# Design review: a minibinder against Bacteroidota nitrous oxide reductase

The starting design was a helical minibinder of 65 residues that could not be placed with confidence on its target, nitrous oxide reductase from Bacteroidota. All structures here were predicted, and changes in binding came from a computational model's assessment of them, not from measurement.

Target sequence, possibly one domain of the protein: MKATIILLIGLAMLGCSAKPEPLVFGKDACYTCKMTLVDSKYGAELVTQKGKIYKFDDLNCMLNFYHSGYEEVSDFKFVQVIDFSKPEKLIDAQHAWYVKSANLRTPMASEVAAFETEESTQVFKKEWNGVLLSWGEIQTQFK

Starting design: MEELRSFYEYAKENGSRQEYYYLMYLVAQYADEEEYEEMKQFKQNPDDEEIRRVALEFAERKINQ

Predicted starting complex, target first:
Amino acid sequence: MKATIILLIGLAMLGCSAKPEPLVFGKDACYTCKMTLVDSKYGAELVTQKGKIYKFDDLNCMLNFYHSGYEEVSDFKFVQVIDFSKPEKLIDAQHAWYVKSANLRTPMASEVAAFETEESTQVFKKEWNGVLLSWGEIQTQFK
Amino acid sequence: MEELRSFYEYAKENGSRQEYYYLMYLVAQYADEEEYEEMKQFKQNPDDEEIRRVALEFAERKINQ
Repeated sequence: MKATIILLIGLAMLGCSAKPEPLVFGKDACYTCKMTLVDSKYGAELVTQKGKIYKFDDLNCMLNFYHSGYEEVSDFKFVQVIDFSKPEKLIDAQHAWYVKSANLRTPMASEVAAFETEESTQVFKKEWNGVLLSWGEIQTQFK
Repeated sequence: MEELRSFYEYAKENGSRQEYYYLMYLVAQYADEEEYEEMKQFKQNPDDEEIRRVALEFAERKINQ
């Protein structure tokens, strides 16, 4: 009797575990614009507390969804972006660095790239004659 | 440029929203500054007919230059 209760609790916990997954370029589609993810230097992912996963090809597509009210912002457990300098690598959007430049032609024209480190960000900021932005600042650009 | 022409012909016959957005991205790789600024001003959330029309128009314009 007690073992049956423990087993049912264990099964329920497995069903509630939320974790991120990789973006599969050439296969996954952006939840907002429906374009297949084709450029591994760009992209984003949102994972809810309940484990629902939303994938995006560009930062503006993700931020439009993030602020849409479709999900409560407090319900997002993972908010991730691709590190431009390490294609296909998802990093925490809240601690990422961002460069916006008119010389950066992104999949959906956000003109923004994300970076895990300040060092790589400064290299590309200079190369693209861009503007350095924080997570807070970038959110005001794409509501 | 041959890649753009080839995908344009495919999308014209077989495209959906996915192909039309990809076509826009391909055109953006070849666009001059004025063309790119014009493409960026397309900021609406288009329905399927509108994205098809806009994507094909930009592609045709670029191809015929």

Each design was made from, and compared with, the best one so far, called the parent.

## p.Tyr21His + p.Tyr25Ser

Replacing these two helix 2 tyrosines gave a poorer predicted binder. Both side chains became smaller and more polar, but neither design had a reliable pose, so contacts could not explain the decline.

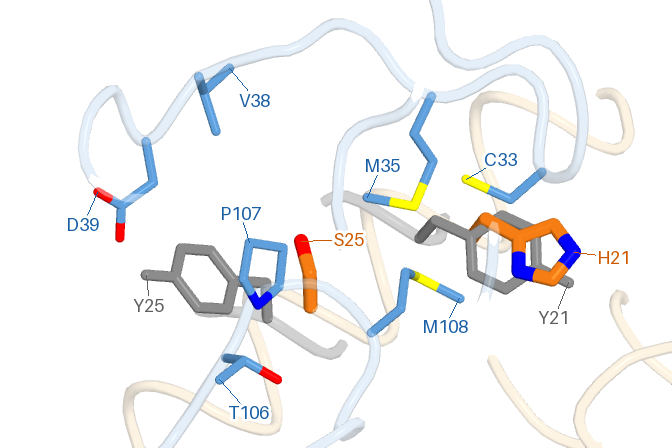
Binder p.Tyr21His + p.Tyr25Ser near target Cys33, Val38 and Met108, with old side chains gray, new ones orange and target residues blue. In every panel, a dashed line is a polar contact in that particular model; the text goes by what most predictions agree on, which may be fewer bonds.

## p.Gln18Ala + p.Lys43Phe

This pair was superior by the score and became the parent. The binder now took up a defined position, with Ala18 on helix 2 against target Lys34, and Phe43 on helix 3 against target Met108 and Ala109. A small methyl group may have allowed a closer approach, while an aromatic ring plausibly suited the nonpolar patch better than lysine. Their contributions could not be separated.

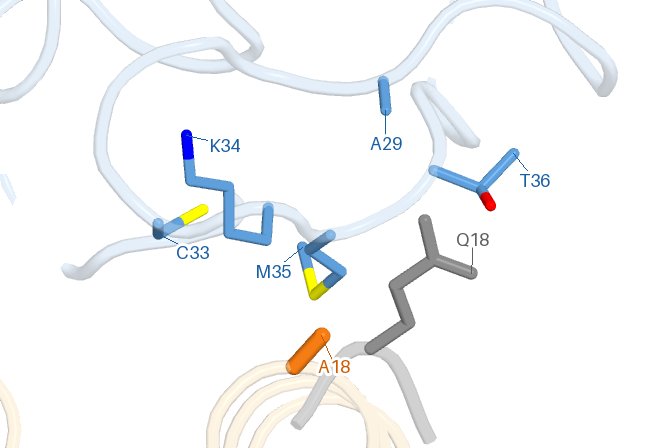
Binder p.Gln18Ala beside target Cys33, Lys34 and Met35.

## p.Tyr22Met + p.Lys40Tyr

With these replacements, a much weaker binder was expected. In the parent, Tyr22 on helix 2 lay against target Met35 and Val38, and Lys40 on helix 3 formed a salt bridge with target Glu111. The new design had no dependable placement. Neutral tyrosine could not supply that charge pairing, though losing the ring at position 22 may also have mattered.

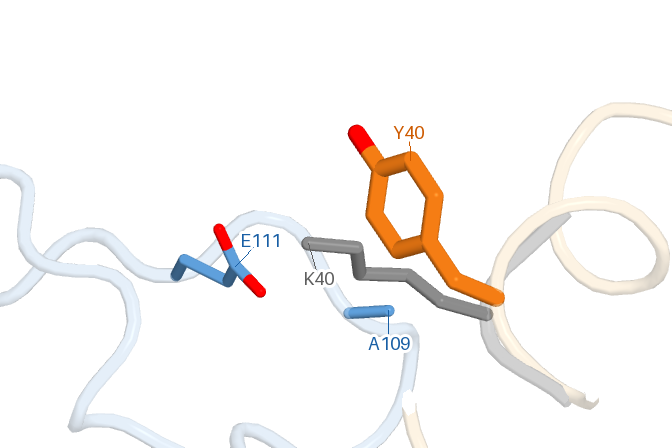
Binder p.Lys40Tyr laid onto the parent's pose, near target Ala109 and Glu111.

## p.Glu33Met + p.Lys40Ile + p.Phe43Gly

The three helix 3 replacements proved far inferior by the score, and the pose became uncertain. Binder Glu33 had only grazed target Arg105, so the likelier costs were the lost bridge to target Glu111 and the missing ring over target Met108 and Ala109. Glycine may also have loosened the helix.

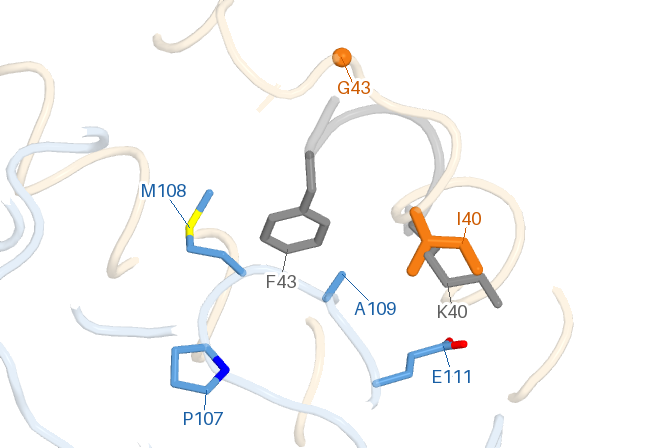
Binder p.Lys40Ile + p.Phe43Gly with target Met108, Ala109 and Glu111.

## p.Ala18Gln + p.Tyr36Arg

This design was a much poorer predicted binder and lacked a settled pose. It restored the longer glutamine where binder Ala18 had met target Lys34. On helix 3, Tyr36 had rested against target Arg105, and arginine there would probably have brought two positive charges together.

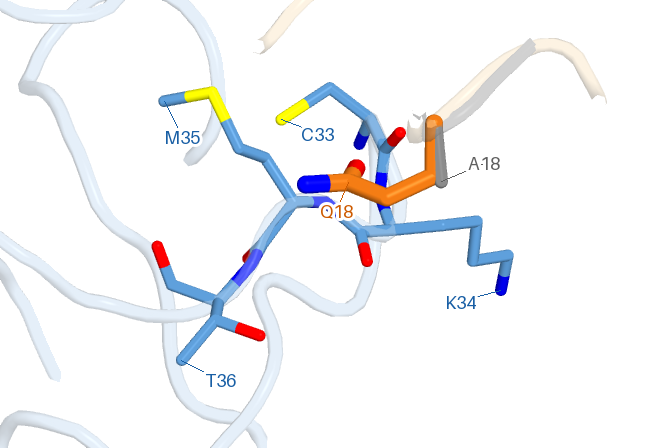
Binder p.Ala18Gln overlaid on the parent's pose, near target Lys34 and Met35.

## p.Tyr25Leu + p.Ala31Lys + p.Lys40Tyr

Predicted binding weakened sharply with this combination, leaving no trustworthy interface. Binder Tyr25 had covered target Val38 and Pro107, and the backbone of binder loop residue Ala31 had hydrogen-bonded to target Arg105. Leucine offered less reach than tyrosine, Lys31 added positive charge near that arginine, and the Lys40 salt bridge was again removed. Any of these could have contributed.

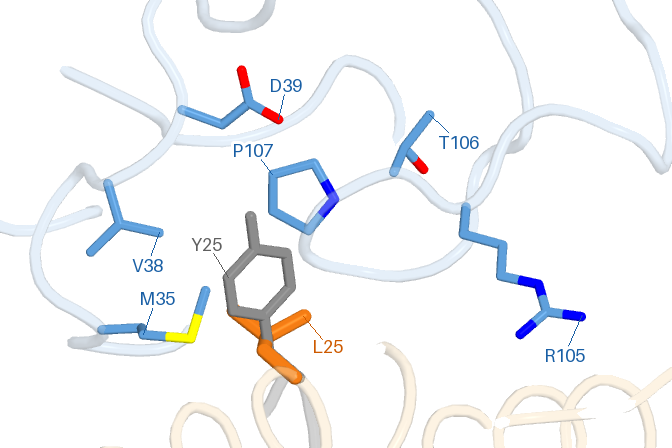
Binder p.Tyr25Leu laid onto the parent's pose, with target Val38, Asp39 and Pro107.

## p.Ala18Val + p.Tyr21His

The result was about level with the parent by the score, and neither replacement was kept. Binder Val18 still touched target Lys34. Binder His21 retained the tyrosine's contact with target Met108 but not with Cys33. Both helix 2 positions therefore seemed to tolerate modest changes in size.

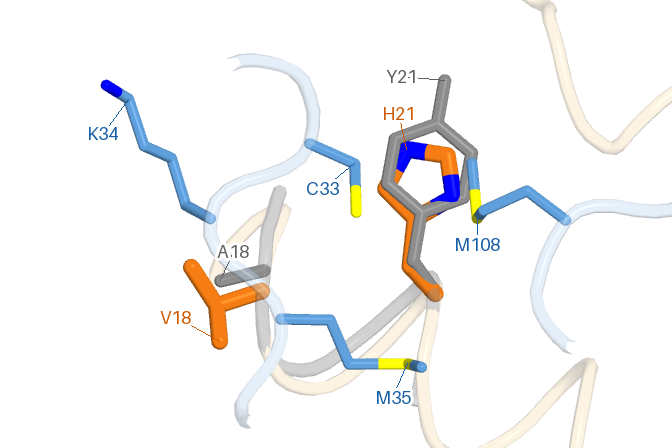
Binder p.Ala18Val + p.Tyr21His beside target Cys33, Lys34 and Met108.

## p.Tyr22Trp + p.Tyr25Glu + p.Ala31Tyr

Together these gave a far poorer predicted binder that could not be reliably placed. Glutamate put a charge where binder Tyr25 had met nonpolar target Val38 and Pro107, a likely mismatch. Larger rings may also have crowded the contacts of binder position 22 with target Met35 and Val38, and of position 31 with target Arg105.

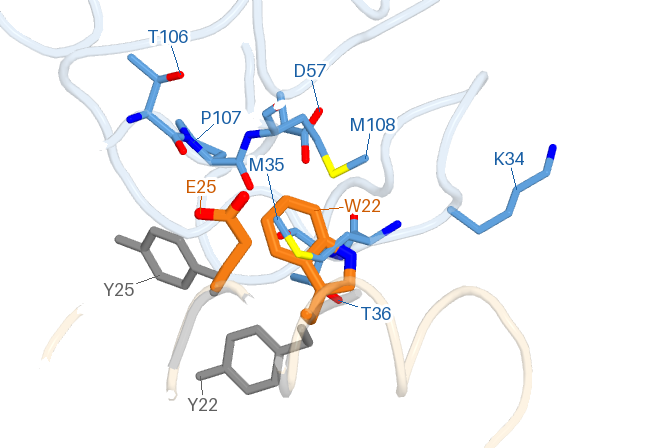
Binder p.Tyr22Trp + p.Tyr25Glu overlaid on the parent's pose, near target Met35, Thr106 and Pro107.

## p.Tyr25Thr + p.Asp32His + p.Lys40Ala

This design was markedly inferior by the score, with its position on the target unresolved. Binder Asp32, in the loop, had made only glancing contact with target Arg105. The other replacements looked more costly: threonine was probably too short to span target Val38 and Pro107, and alanine could not pair with target Glu111.

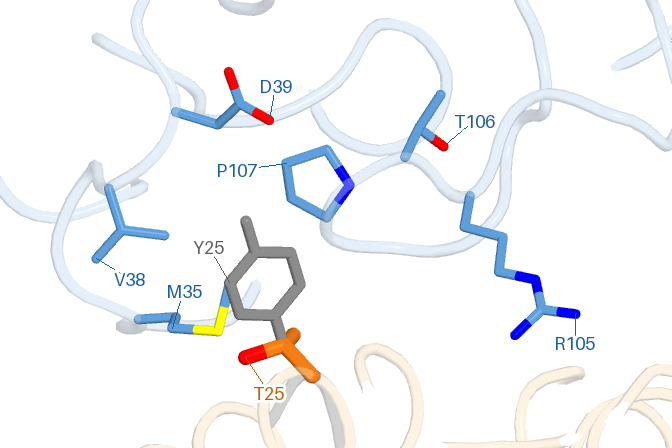
Binder p.Tyr25Thr laid onto the parent's pose, near target Val38 and Pro107.

## p.Tyr36Arg + p.Gln44Glu

Much weaker binding was expected of this pair, and no clear pose emerged. Binder loop residue Gln44 had no consistent target contact to lose. Suspicion thus fell again on exchanging the Tyr36 ring for a positive charge beside target Arg105, although that replacement was not tested alone.

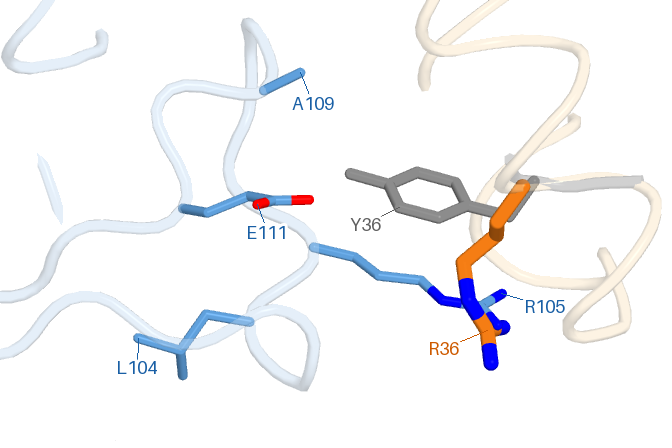
Binder p.Tyr36Arg overlaid on the parent's pose, with target Arg105 and Glu111.

## p.Ala18Leu + p.Tyr25Val + p.Tyr36Phe

These hydrophobic replacements made a much poorer predicted binder, without a dependable pose. Leucine added bulk by target Lys34, valine removed the ring over target Val38 and Pro107, and phenylalanine kept the ring by target Arg105 but dropped its hydroxyl. Nonpolar character alone was apparently insufficient.

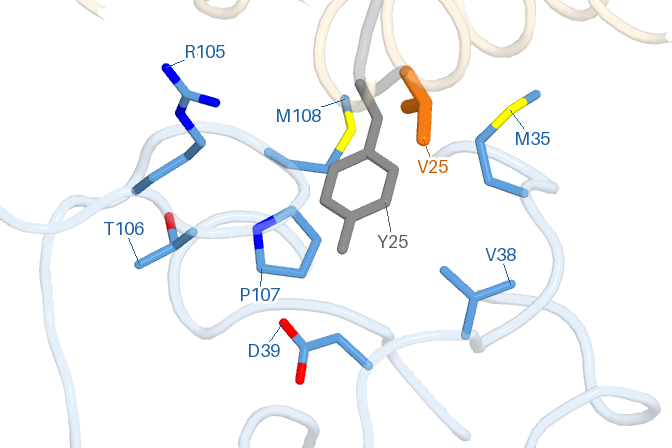
Binder p.Tyr25Val among target Val38, Asp39 and Pro107.

## p.Glu33Asp + p.Gln44Phe

Far superior by the score, this design became the parent. Where binder Glu33 had merely brushed target Arg105, Asp33 formed a salt bridge, perhaps because the shorter side chain positioned its carboxylate better. Binder Phe44 reached target Asn60, Cys61 and Met108 from a previously unengaged loop position. Either new interaction, or both, could have driven the gain.

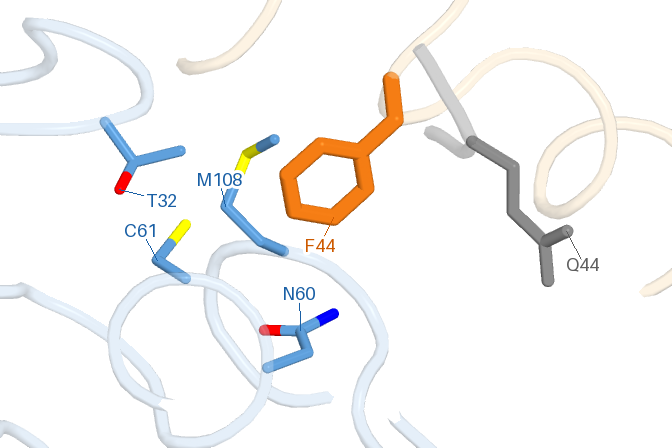
Binder p.Gln44Phe with target Asn60, Cys61 and Met108.

## p.Ala18Glu + p.Tyr36Arg

Against the new parent, this pair was expected to bind far more weakly, and confidence in the pose was lost. Binder Glu18 might have paired with target Lys34, which alanine had touched, but no benefit was evident. Arg36 had now failed alongside three different replacements, strengthening the inference that it suited target Arg105 poorly.

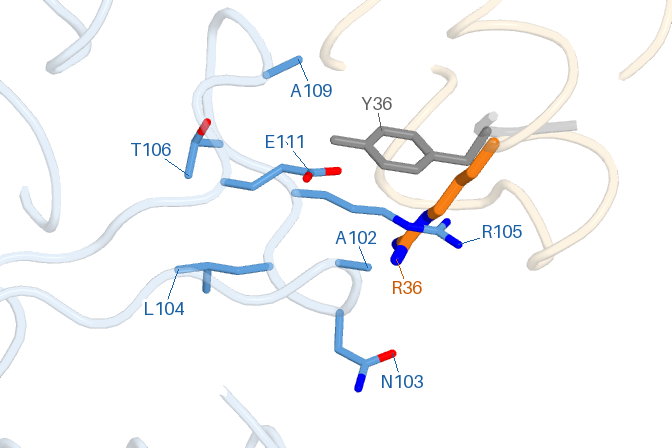
Binder p.Tyr36Arg laid onto the parent's pose, near target Leu104, Arg105 and Glu111.

## p.Tyr22Met + p.Ala28Glu

The two helix 2 replacements were inferior by the score. Local contacts did not explain this: binder Met22 still met target Met35 and Val38, and Glu28 kept alanine's backbone hydrogen bond to target Arg105. Elsewhere, binder Tyr36 gained a hydrogen bond to target Glu111, while Phe44 left target Asn60, Cys61 and Met108. That a pose survived with Met22 hinted that p.Lys40Tyr had been the more damaging part of their earlier pairing, though the parents differed.

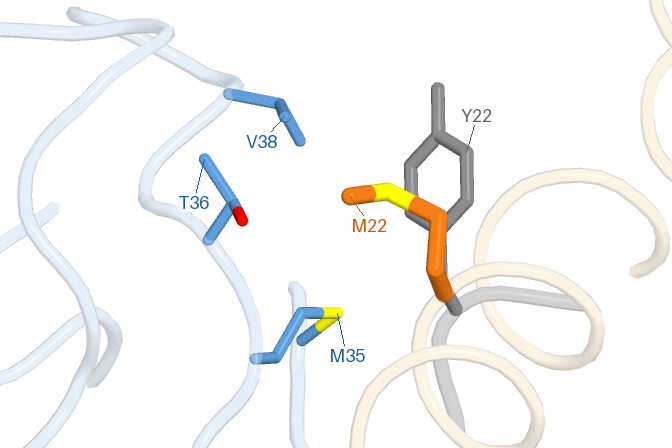
Binder p.Tyr22Met beside target Met35, Thr36 and Val38.

## p.Tyr25Trp + p.Phe44Leu

A poorer predicted binder resulted from this pair. In this parent, Tyr25 contacted target Val38, Thr106 and Pro107 and hydrogen-bonded to target Asp39. Tryptophan lay against target Met35, Val38 and Pro107 but lost the hydrogen bond, a plausible cost. The smaller binder Leu44 touched target Ala109 in place of Asn60, Cys61 and Met108, and may have shared responsibility.

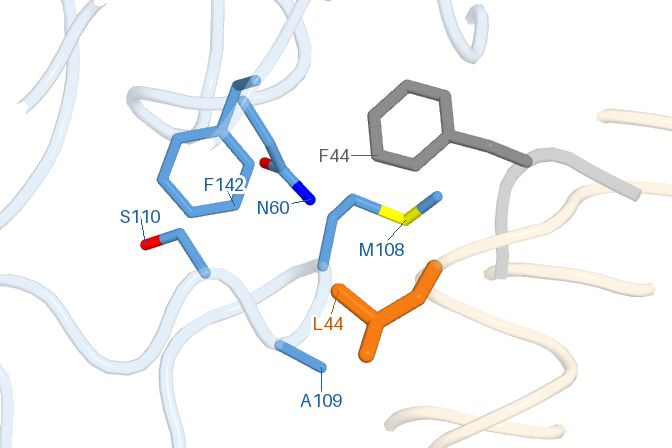
Binder p.Phe44Leu near target Asn60, Met108 and Ala109, with the parent laid onto the new pose.

## p.Ala28Ser + p.Gln41Glu + p.Asp47Ser

This combination was expected to be a stronger binder and was kept. The replaced residues offered no clear explanation: binder Ser28 retained the backbone hydrogen bond to target Arg105, while positions 41 (helix 3) and 47 (loop) had no sustained target contact before or after. Binder Tyr36 gained a hydrogen bond to target Glu111, and Phe44 moved from target Asn60, Cys61 and Met108 to Ala109. The same hydrogen bond and lost packing had accompanied the inferior p.Tyr22Met + p.Ala28Glu, so neither accounted for the outcome alone.

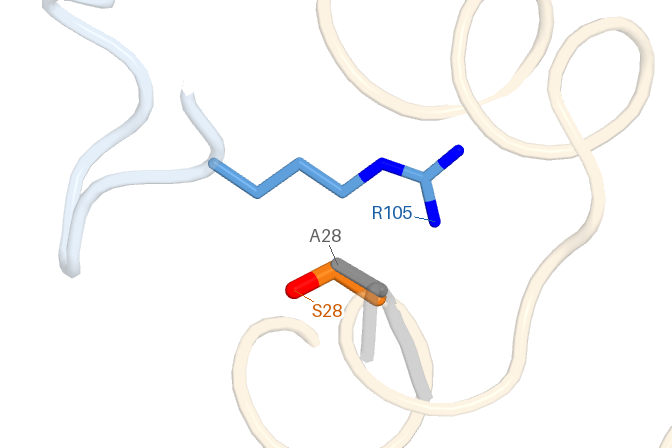
Binder p.Ala28Ser beside target Arg105.

## p.Gln18Ala + p.Ala28Ser + p.Glu33Asp + p.Gln41Glu + p.Lys43Phe + p.Gln44Phe + p.Asp47Ser

The best design carried these seven replacements. It was a far better predicted binder than the start, with a confidently modelled interface.

Final design: MEELRSFYEYAKENGSRAEYYYLMYLVSQYADDEEYEEMKEFFFNPSDEEIRRVALEFAERKINQ

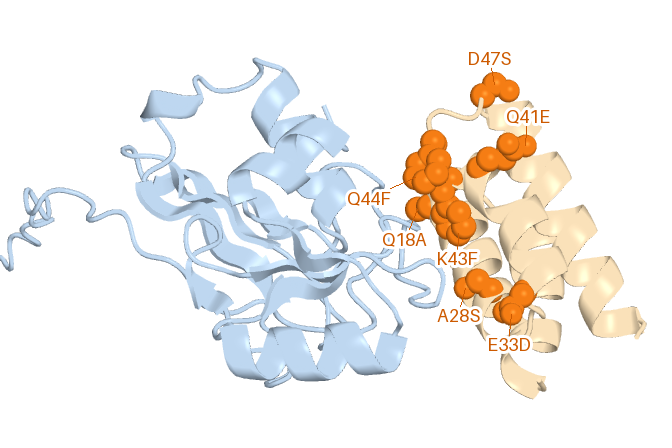
The final complex, with the target pale blue, the binder pale orange and side chains that differ from the start as orange spheres.

## What the predictions favored

The predictions favored two helices lying across the target's loops, combining aromatic packing with complementary charges. On binder helix 2, this meant a small residue, alanine or valine, at position 18 by target Lys34, a ring at 21 by target Met108, and Tyr22 over target Met35 and Val38. Binder Tyr25 both covered target Val38 and Pro107 and hydrogen-bonded to Asp39, and every design replacing it fared worse.

Target Arg105 was met by backbone hydrogen bonds from binder positions 28 and 31, the short acid Asp33 and the Tyr36 ring. Target Glu111 paired with binder Lys40 and hydrogen-bonded to Tyr36, while nearby binder Glu37 remained an untested source of possible repulsion. Binder Phe43 and Phe44 supplied hydrophobic cover for the target's Met108 and Ala109 patch.

The predictions disfavored added positive charge near target Arg105, neutral residues at binder position 40, longer side chains at 18, and loss of Tyr25 or Phe43. Because replacements always came in groups, these preferences remained inferences, best supported at binder positions 25, 36 and 40.